Client: The target is an ester cyclase from Pseudonocardiaceae, possibly just one domain of it: MSEENIELVRFVTEEGLNKGNLGFINDVFADDYEVHTAGLQLPKGPTAFKMAVEFWKRAFPDFTCGIQEMFAAGDLVGLRFRTTGTHTGPLMWMPPTHGTFVVEGVDLHRVRDGKVTESWISDDFPRILFELGIVEEPKPPVGAGGPPQGVAIPEAKAS

The starting binder is a nanobody: QVQLQESGGGLVQAGGSLRLSCAASGSLNSSSVMGWYRQAPGKQRELVAAITYRGRKYYANSVKGRFTISRDNAANTVYLQMNSLKPEDTAVYYCNVRPAYGYPSSEEYWGQGTQVTVSS

Predicted structure:
């Protein structure tokens, strides 16, 4: 049922990603589970989820995926979330900045026979790099060539 | 508010069995999840087993085949039958409940914990 599929994806998010508990992943992910995420090639199966959790938790031990909305349509589960973390560990080759981030994203998961079989991950990683100060965020020009009057672009006040 | 009352912990020899139970006060709806976590000295709290309102069960690999979780929805009570206990199962076991699936975050409640000690 679609309600059960939502419950499964919530369980995976809360227990696996947020709490770092990976002991159940063979019950939850298909043997041929496939993850689609830009610029990263992960093995098939539950190991892909384990590697993703370890990637996030290594750099951000307090990494949290806060579920904002969920829905199901057929065998698909949509998830809107807000992630937070403090950069106290290495992020790939980058040393810790001790900065924090709050970033929104969306994921889509396919669930069949009570297991997650496929995921499309859109976690806005460039925004995390901007929030941490690792990459300078491009800013629109102020005044010249900006939006029409009555439509304001909020200025980024990170500077 | 939800309050949790755990029972059934204690000292047992390796290979033995214990049955933990945990009753929740208040109503739990059809999105509720009940479970057991454990924490050994110097380790992080880890999921042992969880059960949804509809009866779907999740187990840590280290306990699969030895532990059985069940729940009685009418009594708001979760049970953990622990068989073939090993010294590495020694920990404080905590009852956990999420009484309703909430947005943007889940509300969680924890018991006080019950000590399980497995002697070799």
């Amino acid at each position: 049922m679609s309600e059960e599929n939502i419950e499964l994806v919530r369980f995976v998010t809360e227990e696996g990603l947020n709490k770092g508990n990976l002991g159940f992943i063979n019950d939850v992910f298909a043997d041929d589970y496939e993850v689609h995420t830009a610029g990263l090639q992960l093995p098939k199966g539950p190991t892909a989820f384990k590697m993703a959790v370890e990637f996030w938790k290594r750099a951000f031990p307090d990494f949290t995926c806060g579920i904002q909305e969920m829905f199901a349509a057929g065998d698909l589960v949509g998830l809107r979330f807000r992630t937070t973390g403090t950069h106290t560990g290495p992020l790939m080759w980058m040393p810790p900045t001790h900065g924090t981030f709050v970033v929104e994203g969306v994921d889509l998961h396919r669930v069949r026979d009570g297991k997650v079989t496929e995921s499309w991950i859109s976690d806005d990683f460039p925004r995390i790099l901007f929030e941490l100060g690792i990459v300078e965020e491009p800013k629109p020009p102020v005044g010249a060539g900006g939006p029409p009057q009555g439509v304001a672009i909020p200025e980024a006040k990170a500077s | 508010q939800v309050q949790l009352q755990e029972s059934g912990g204690g000292l047992v020899q390796a290979g033995g069995s214990l049955r933990l139970s945990c009753a929740a006060s208040g109503s739990l709806n059809s999105s509720s999840v009940m479970g057991w976590y454990r924490q050994a000295p110097g380790k992080q709290r880890e999921l042992v087993a969880a059960i949804t309102y509809r009866g779907r069960k999740y187990y840590a690999n280290s306990v699969k085949g030895r532990f059985t979780i069940s729940r009685d929805n009418a009594a708001n009570t979760v049970y953990l039958q622990m068989n073939s206990l090993k010294p590495e199962d020694t920990a404080v076991y905590y009852c956990n409940v999420r009484p309703a699936y909430g947005y943007p975050s889940s509300e969680e409640y924890w018991g006080q914990g019950t000590q399980v000690t497995v002697s070799s």

How does it sit?

Consultant: Every structure and outcome here is predicted by computation, and none is measured. Numbering runs sequentially along each chain, without an antibody scheme.

The binder lies against a largely helical surface. In CDR2, Ala50 and Tyr58 pack on target Phe11, with Tyr58 also reaching Leu8 and Val28, while Arg54 forms salt bridges with target Glu3 and Glu7. From the framework, Tyr37 hydrogen-bonds to target Glu15 and Lys19, and Lys64 pairs with target Asp27. In CDR3, Tyr101 rests on target Arg10, and Tyr103 on the stretch from Ile67 to Met70.

Client: If G102F goes into the binder's CDR3, is the complex more or less stable?

Consultant: Much less stable, by prediction. Gly102 has no steady target contact, and with phenylalanine the binder has no reliable placement. The loop may not accommodate a bulky ring here.

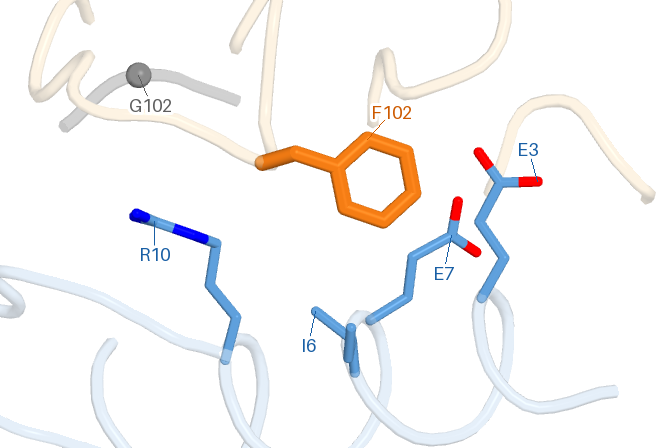
G102F laid onto the earlier pose near target Glu3, Ile6, Glu7 and Arg10, with the old side chain gray, the new one orange and target residues blue. Throughout, dashed lines are the polar contacts of just the one model drawn; the text counts only contacts that most of the models share.

Client: True or false: S31Y/R56N/P104Y changes predicted binding very little.

Consultant: False; it deteriorates sharply. Originally, Ser31 in CDR1 grazes target Glu7, Pro104 skims the Ile67 region, and Arg56 in CDR2 hydrogen-bonds to the backbone of target Asp27 and Gly114. The variant has no dependable pose. Asparagine may be too short for those bonds, but the three replacements cannot be judged separately.

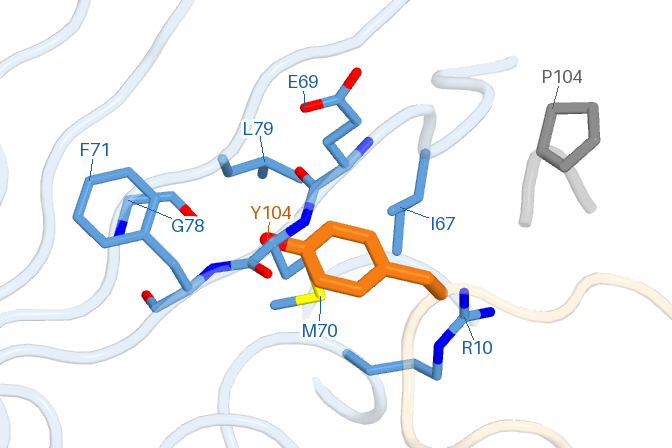
P104Y laid onto the earlier pose near target Arg10, Ile67, Glu69 and Met70.

Client: Quick check on G102E/P104R/S105P, all in CDR3: gain, loss or wash?

Consultant: A predicted wash. Glu102 brushes target Arg10, while positions 104 and 105 give up their faint contacts around Ile67. Binder Arg98 gains packing on target Glu15, and Tyr103 loses it on Gln68. The starting design stays.

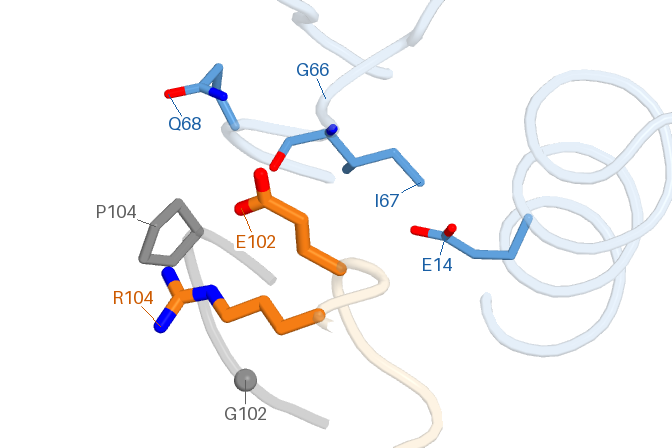
G102E and P104R, with the old binder laid onto the new pose, near target Glu14, Gly66, Ile67 and Gln68.

Client: Is the Y101F variant expected to bind more tightly?

Consultant: No, less tightly. Tyr101 packs on target Arg10, and with phenylalanine the pose becomes uncertain. Only the hydroxyl is removed, which suggests that it matters, though packing alone doesn't explain why.

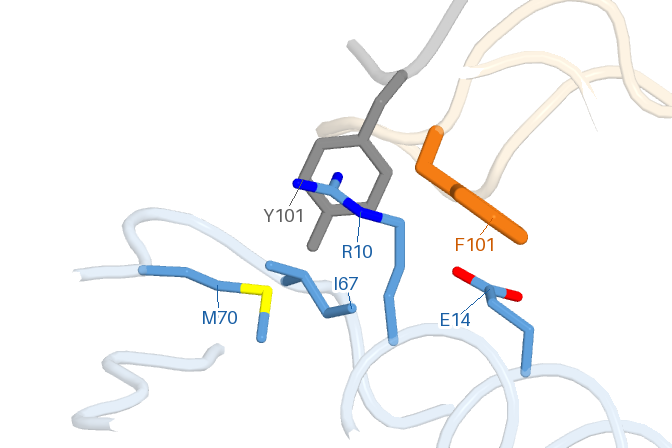
Y101F near target Arg10, Glu14, Ile67 and Met70.

Client: With G102E alone, is the complex more or less stable?

Consultant: Much more stable, as modelled, and this becomes the best design so far. Neither glycine nor glutamate holds a steady target contact, so direct contacts don't explain it. Glutamate might favor a useful loop shape that phenylalanine does not. The earlier triple suggests that P104R and S105P together offset this benefit.

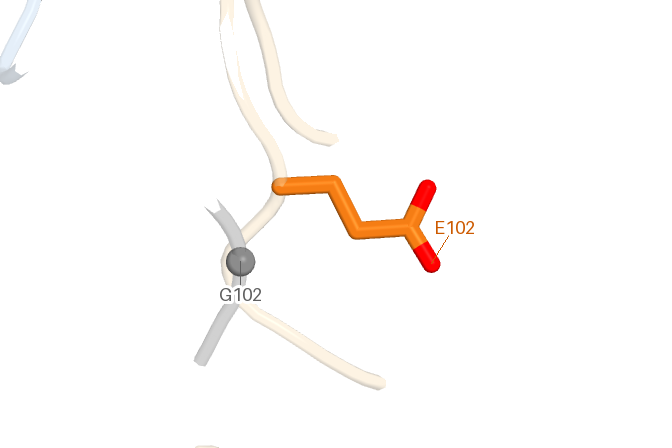
G102E, with no target residue close enough to draw.

Client: True or false: adding Y103D to that design makes little difference.

Consultant: False; predicted binding weakens. Tyr103 packs on target Ile67 and Gln68, whereas the short, charged aspartate keeps no steady contact. A new hydrogen bond from the backbone of binder Tyr101 to target Arg10 apparently cannot make up for the ring.

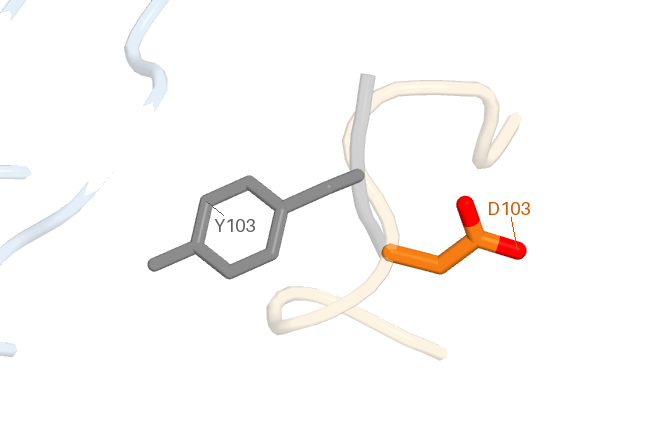
Y103D, with the old binder laid onto the new pose and no target residue within drawing range.

Client: And Y101E: gain, loss or wash?

Consultant: A large predicted loss. In the best design so far, Tyr101 packs on target Arg10, Glu14 and Ile67, and hydrogen-bonds to Glu14 and the Ile67 backbone. Glutamate keeps the Arg10 packing and adds a salt bridge there, but loses the rest, and the pose shifts. Taken with the phenylalanine trial, this suggests the site wants both ring and hydroxyl.

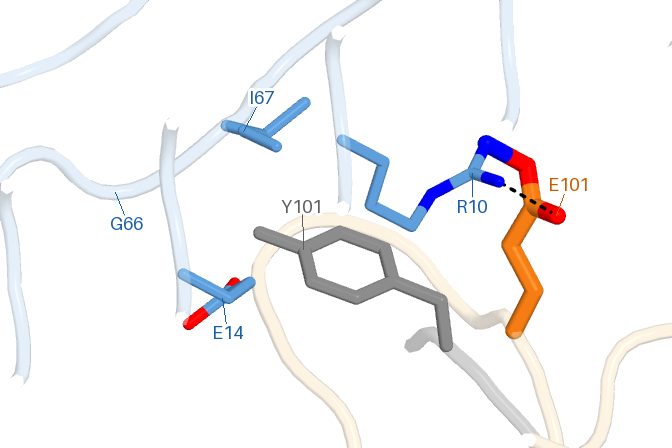
Y101E near target Arg10, Glu14, Gly66 and Ile67.

Client: Does Y103D/P104R/S105D bind more tightly than the best design so far?

Consultant: No, it is predicted to bind less tightly. The packing of Tyr103 on target Ile67 and Gln68 disappears again. Arg104 only grazes that pair, and position 105 has no steady contact before or after. Y103D is unfavorable alone, and these companions fail to rescue it.

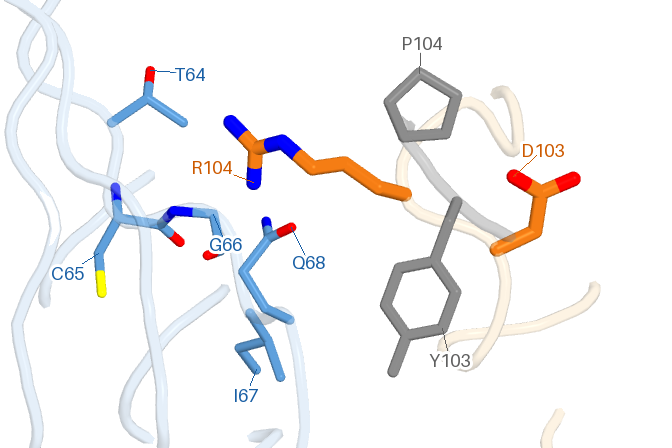
Y103D and P104R, with the old binder laid onto the new pose, near target Thr64 through Gln68.

Client: Would R98L, also in CDR3, leave the complex more or less stable?

Consultant: The prediction is far less stable. Arg98 sits near the like charge of target Lys19, but it also packs on Glu14 and forms a salt bridge with it. With leucine, no convincing pose emerges. The salt bridge may be worth more than relief from the repulsion.

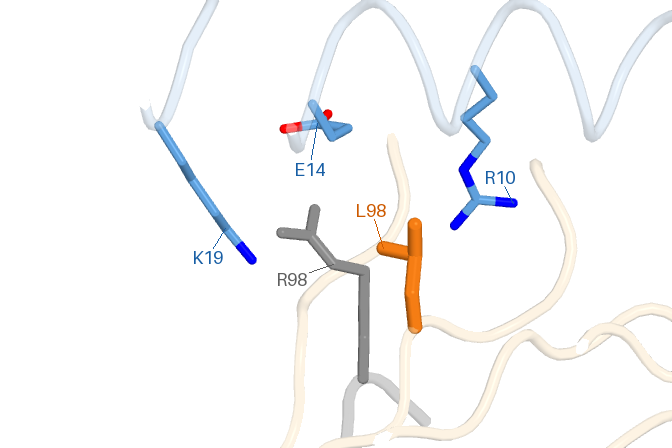
R98L near target Arg10, Glu14 and Lys19.

Client: True or false: Y53R, in CDR2, hardly affects binding.

Consultant: False; computed binding deteriorates greatly. Neither side chain touches the target steadily, so the contacts offer no explanation. Tyrosine may help support the loop itself.

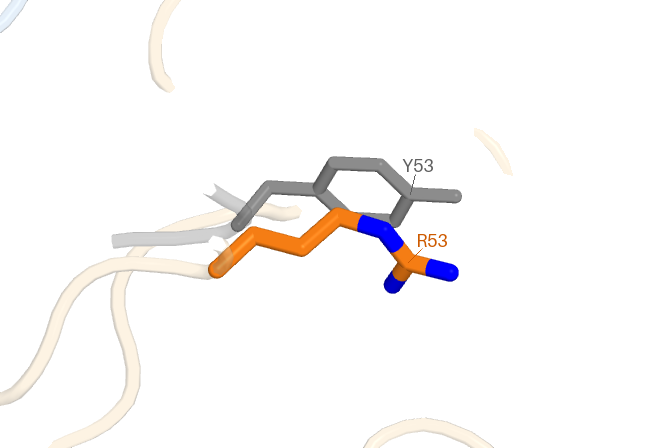
Y53R, with no target residue near enough to show.

Client: What about Y103K: gain, loss or wash?

Consultant: A predicted loss. Lysine gives up the packing on target Ile67 and Gln68 and merely brushes Arg10, although binder Tyr101 gains packing on Glu7 and a backbone hydrogen bond to Arg10. Both charges fare worse at 103, so the missing ring is the likely cause.

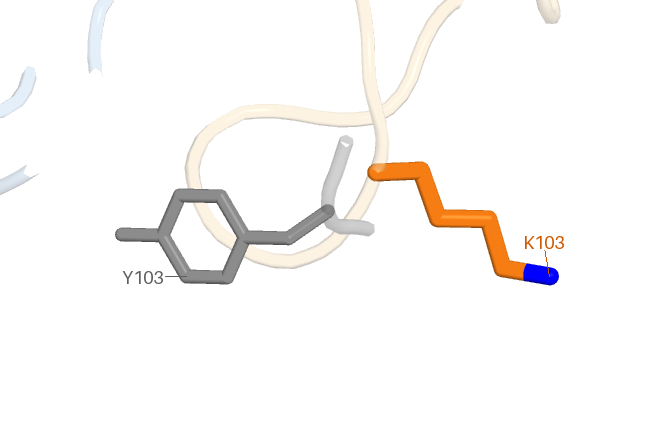
Y103K, with the old binder laid onto the new pose and no target residue close enough to draw.

Client: Does the R56M variant bind more tightly?

Consultant: No, far less tightly in the prediction. Arg56 hydrogen-bonds to the backbone of target Gly114, which methionine's side chain cannot do. It packs on Glu4 instead, and binder Tyr59 gains a backbone hydrogen bond to Asp27. A long, positive donor probably suits this acidic neighborhood better.

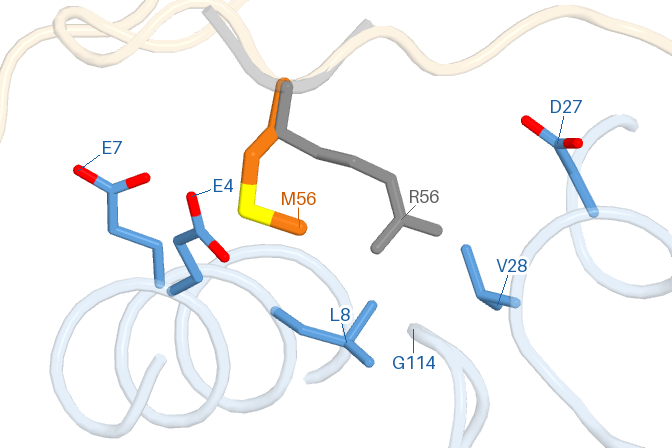
R56M near target Glu4, Glu7, Leu8, Asp27, Val28 and Gly114.

Client: With S31E/R54S/Y58V, is the complex more or less stable?

Consultant: It is expected to be much less stable. Ser31 only skims target Arg10, but Arg54 packs on Glu3 and Glu7, with a salt bridge to the latter, and Tyr58 covers Leu8, Phe11 and Val28. The variant has no trustworthy pose. Shortening both CDR2 side chains plausibly costs charge pairing and hydrophobic cover, though no replacement is isolated.

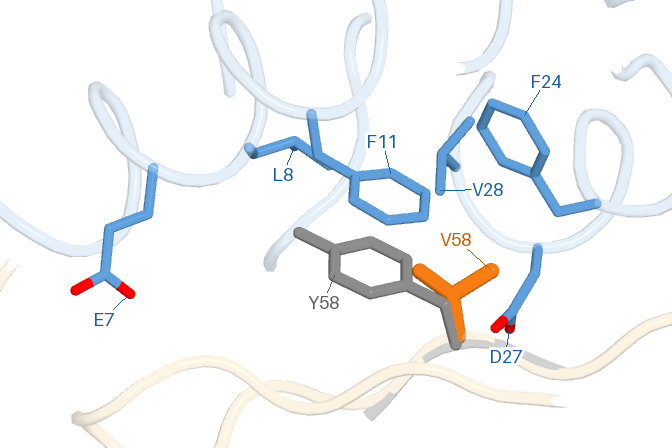
Y58V laid onto the earlier pose near target Leu8, Phe11, Phe24 and Val28.

Client: True or false: A50V changes binding very little.

Consultant: False; predicted binding falls steeply. Both alanine and valine pack on target Phe11, and binder Arg56, Asn61 and Tyr103 even gain contacts, so the contacts don't account for it. A branched side chain may crowd a snug fit.

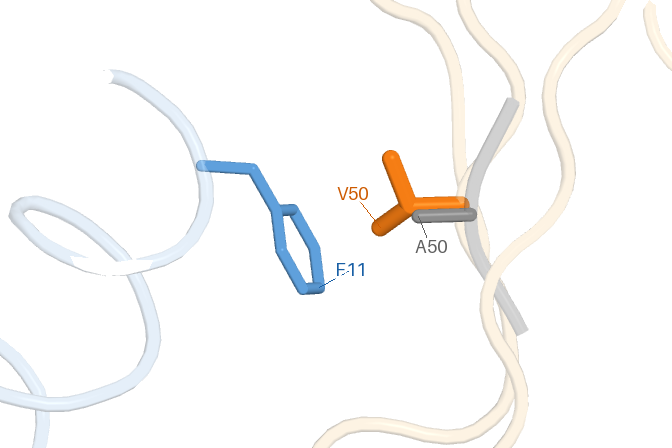
A50V beside target Phe11.

Client: Next, N29S/T52E/A100G, one replacement in each CDR: gain, loss or wash?

Consultant: A predicted gain, and all three carry forward with G102E. Positions 29 and 100 have no steady contact before or after. Thr52 hydrogen-bonds to target Glu7, whereas Glu52 puts a like charge beside it, which would ordinarily be unfavorable. Meanwhile, binder Arg56 gains packing on Leu8, and Tyr103 a hydrogen bond to Arg10. Those may help, but no single replacement can take the credit.

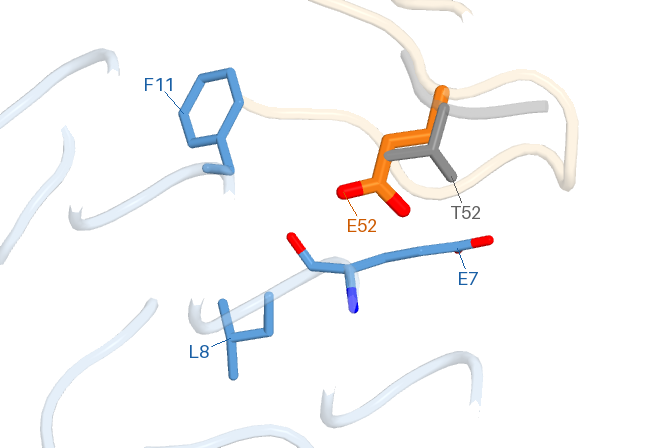
T52E near target Glu7, Leu8 and Phe11.

Client: Does Y59H, in CDR2, bind more tightly than this new design?

Consultant: No, less tightly, as computed. Tyrosine and histidine both just graze target Gly23, Phe24 and Asp27. Elsewhere, binder Val33 loses packing on Phe11 and Lys64 on Asp27, so the effect may be indirect.

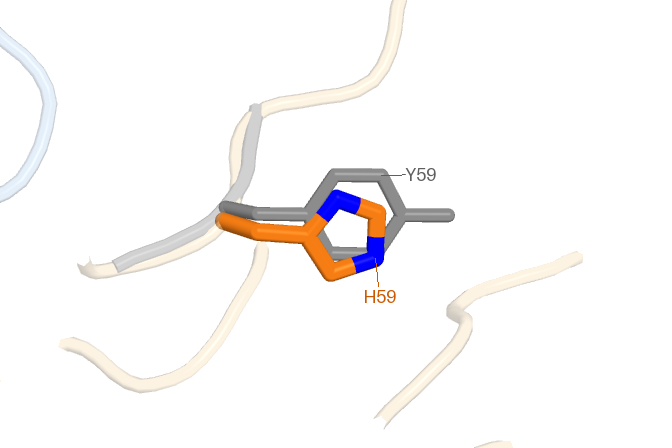
Y59H, with no target residue within drawing range.

Client: And with Y59P, is the complex more or less stable?

Consultant: More stable, by prediction, making it the best design so far. Proline keeps the same faint contacts, while binder Tyr58 gains packing on target Phe24 and Glu52 on Glu7. Proline restricts the backbone and may position its neighbors better than either aromatic residue does.

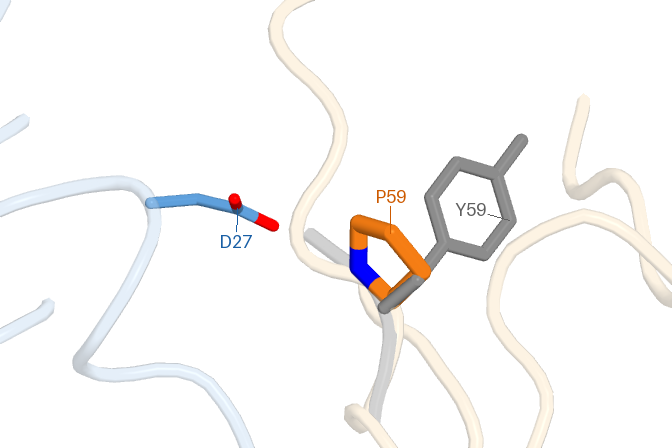
Y59P near target Asp27.

Client: True or false: S105D, in CDR3, changes binding very little.

Consultant: True, according to the prediction. Neither serine nor aspartate contacts the target steadily. Binder Lys64 loses packing on target Asp27 with no clear consequence, and Ser105 stays.

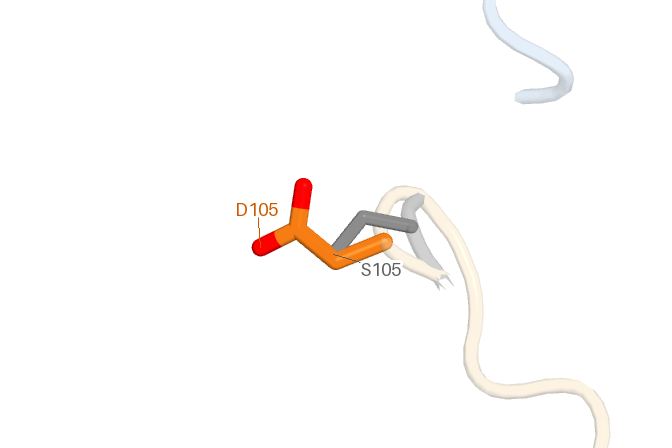
S105D, with no target residue close enough to show.

Client: Which design is best overall?

Consultant: The one carrying N29S/T52E/Y59P/A100G/G102E, which has a confidently modelled interface and is predicted to bind far better than the start: QVQLQESGGGLVQAGGSLRLSCAASGSLSSSSVMGWYRQAPGKQRELVAAIEYRGRKYPANSVKGRFTISRDNAANTVYLQMNSLKPEDTAVYYCNVRPGYEYPSSEEYWGQGTQVTVSS

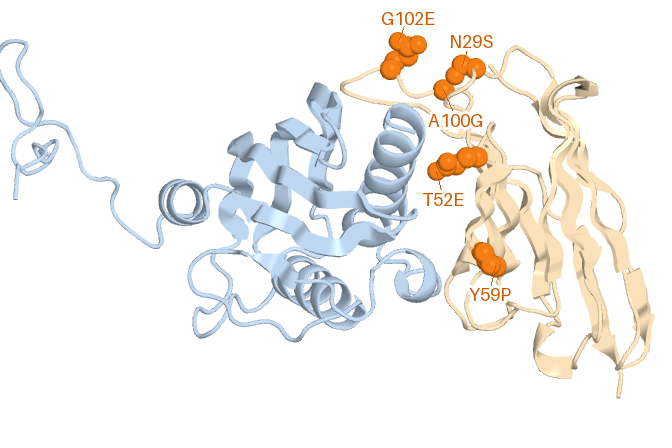
The final complex, with the target pale blue, the binder pale orange and side chains that differ from the start as orange spheres.

Client: So what does this target want from a binder?

Consultant: The predictions favor hydrophobic cover around target Phe11, supplied by binder Val33, a small Ala50 and the ring of Tyr58. Around that patch, they favor Arg54 by target Glu3 and Glu7, and Arg56 reaching the Gly114 backbone. The framework contacts, including Tyr37, Leu47, Asn61 and Lys64, persist, though no trial tests them directly.

In CDR3, they favor tyrosine at 101 against target Arg10 and Glu14, and at 103 against Ile67, Gln68 and Met70. Arg98 is preferred to leucine, even though its Glu14 salt bridge is absent from the final model, and Glu108 pairs with target Lys19.

They disfavor trading those tyrosines for charged residues, removing the hydroxyl at 101, enlarging Ala50 to valine, or putting methionine at 56. Positions with little direct contact matter too: the predictions prefer glutamate to phenylalanine at 102, proline to histidine at 59, and tyrosine to arginine at 53, possibly because these shape the loops that carry the interface.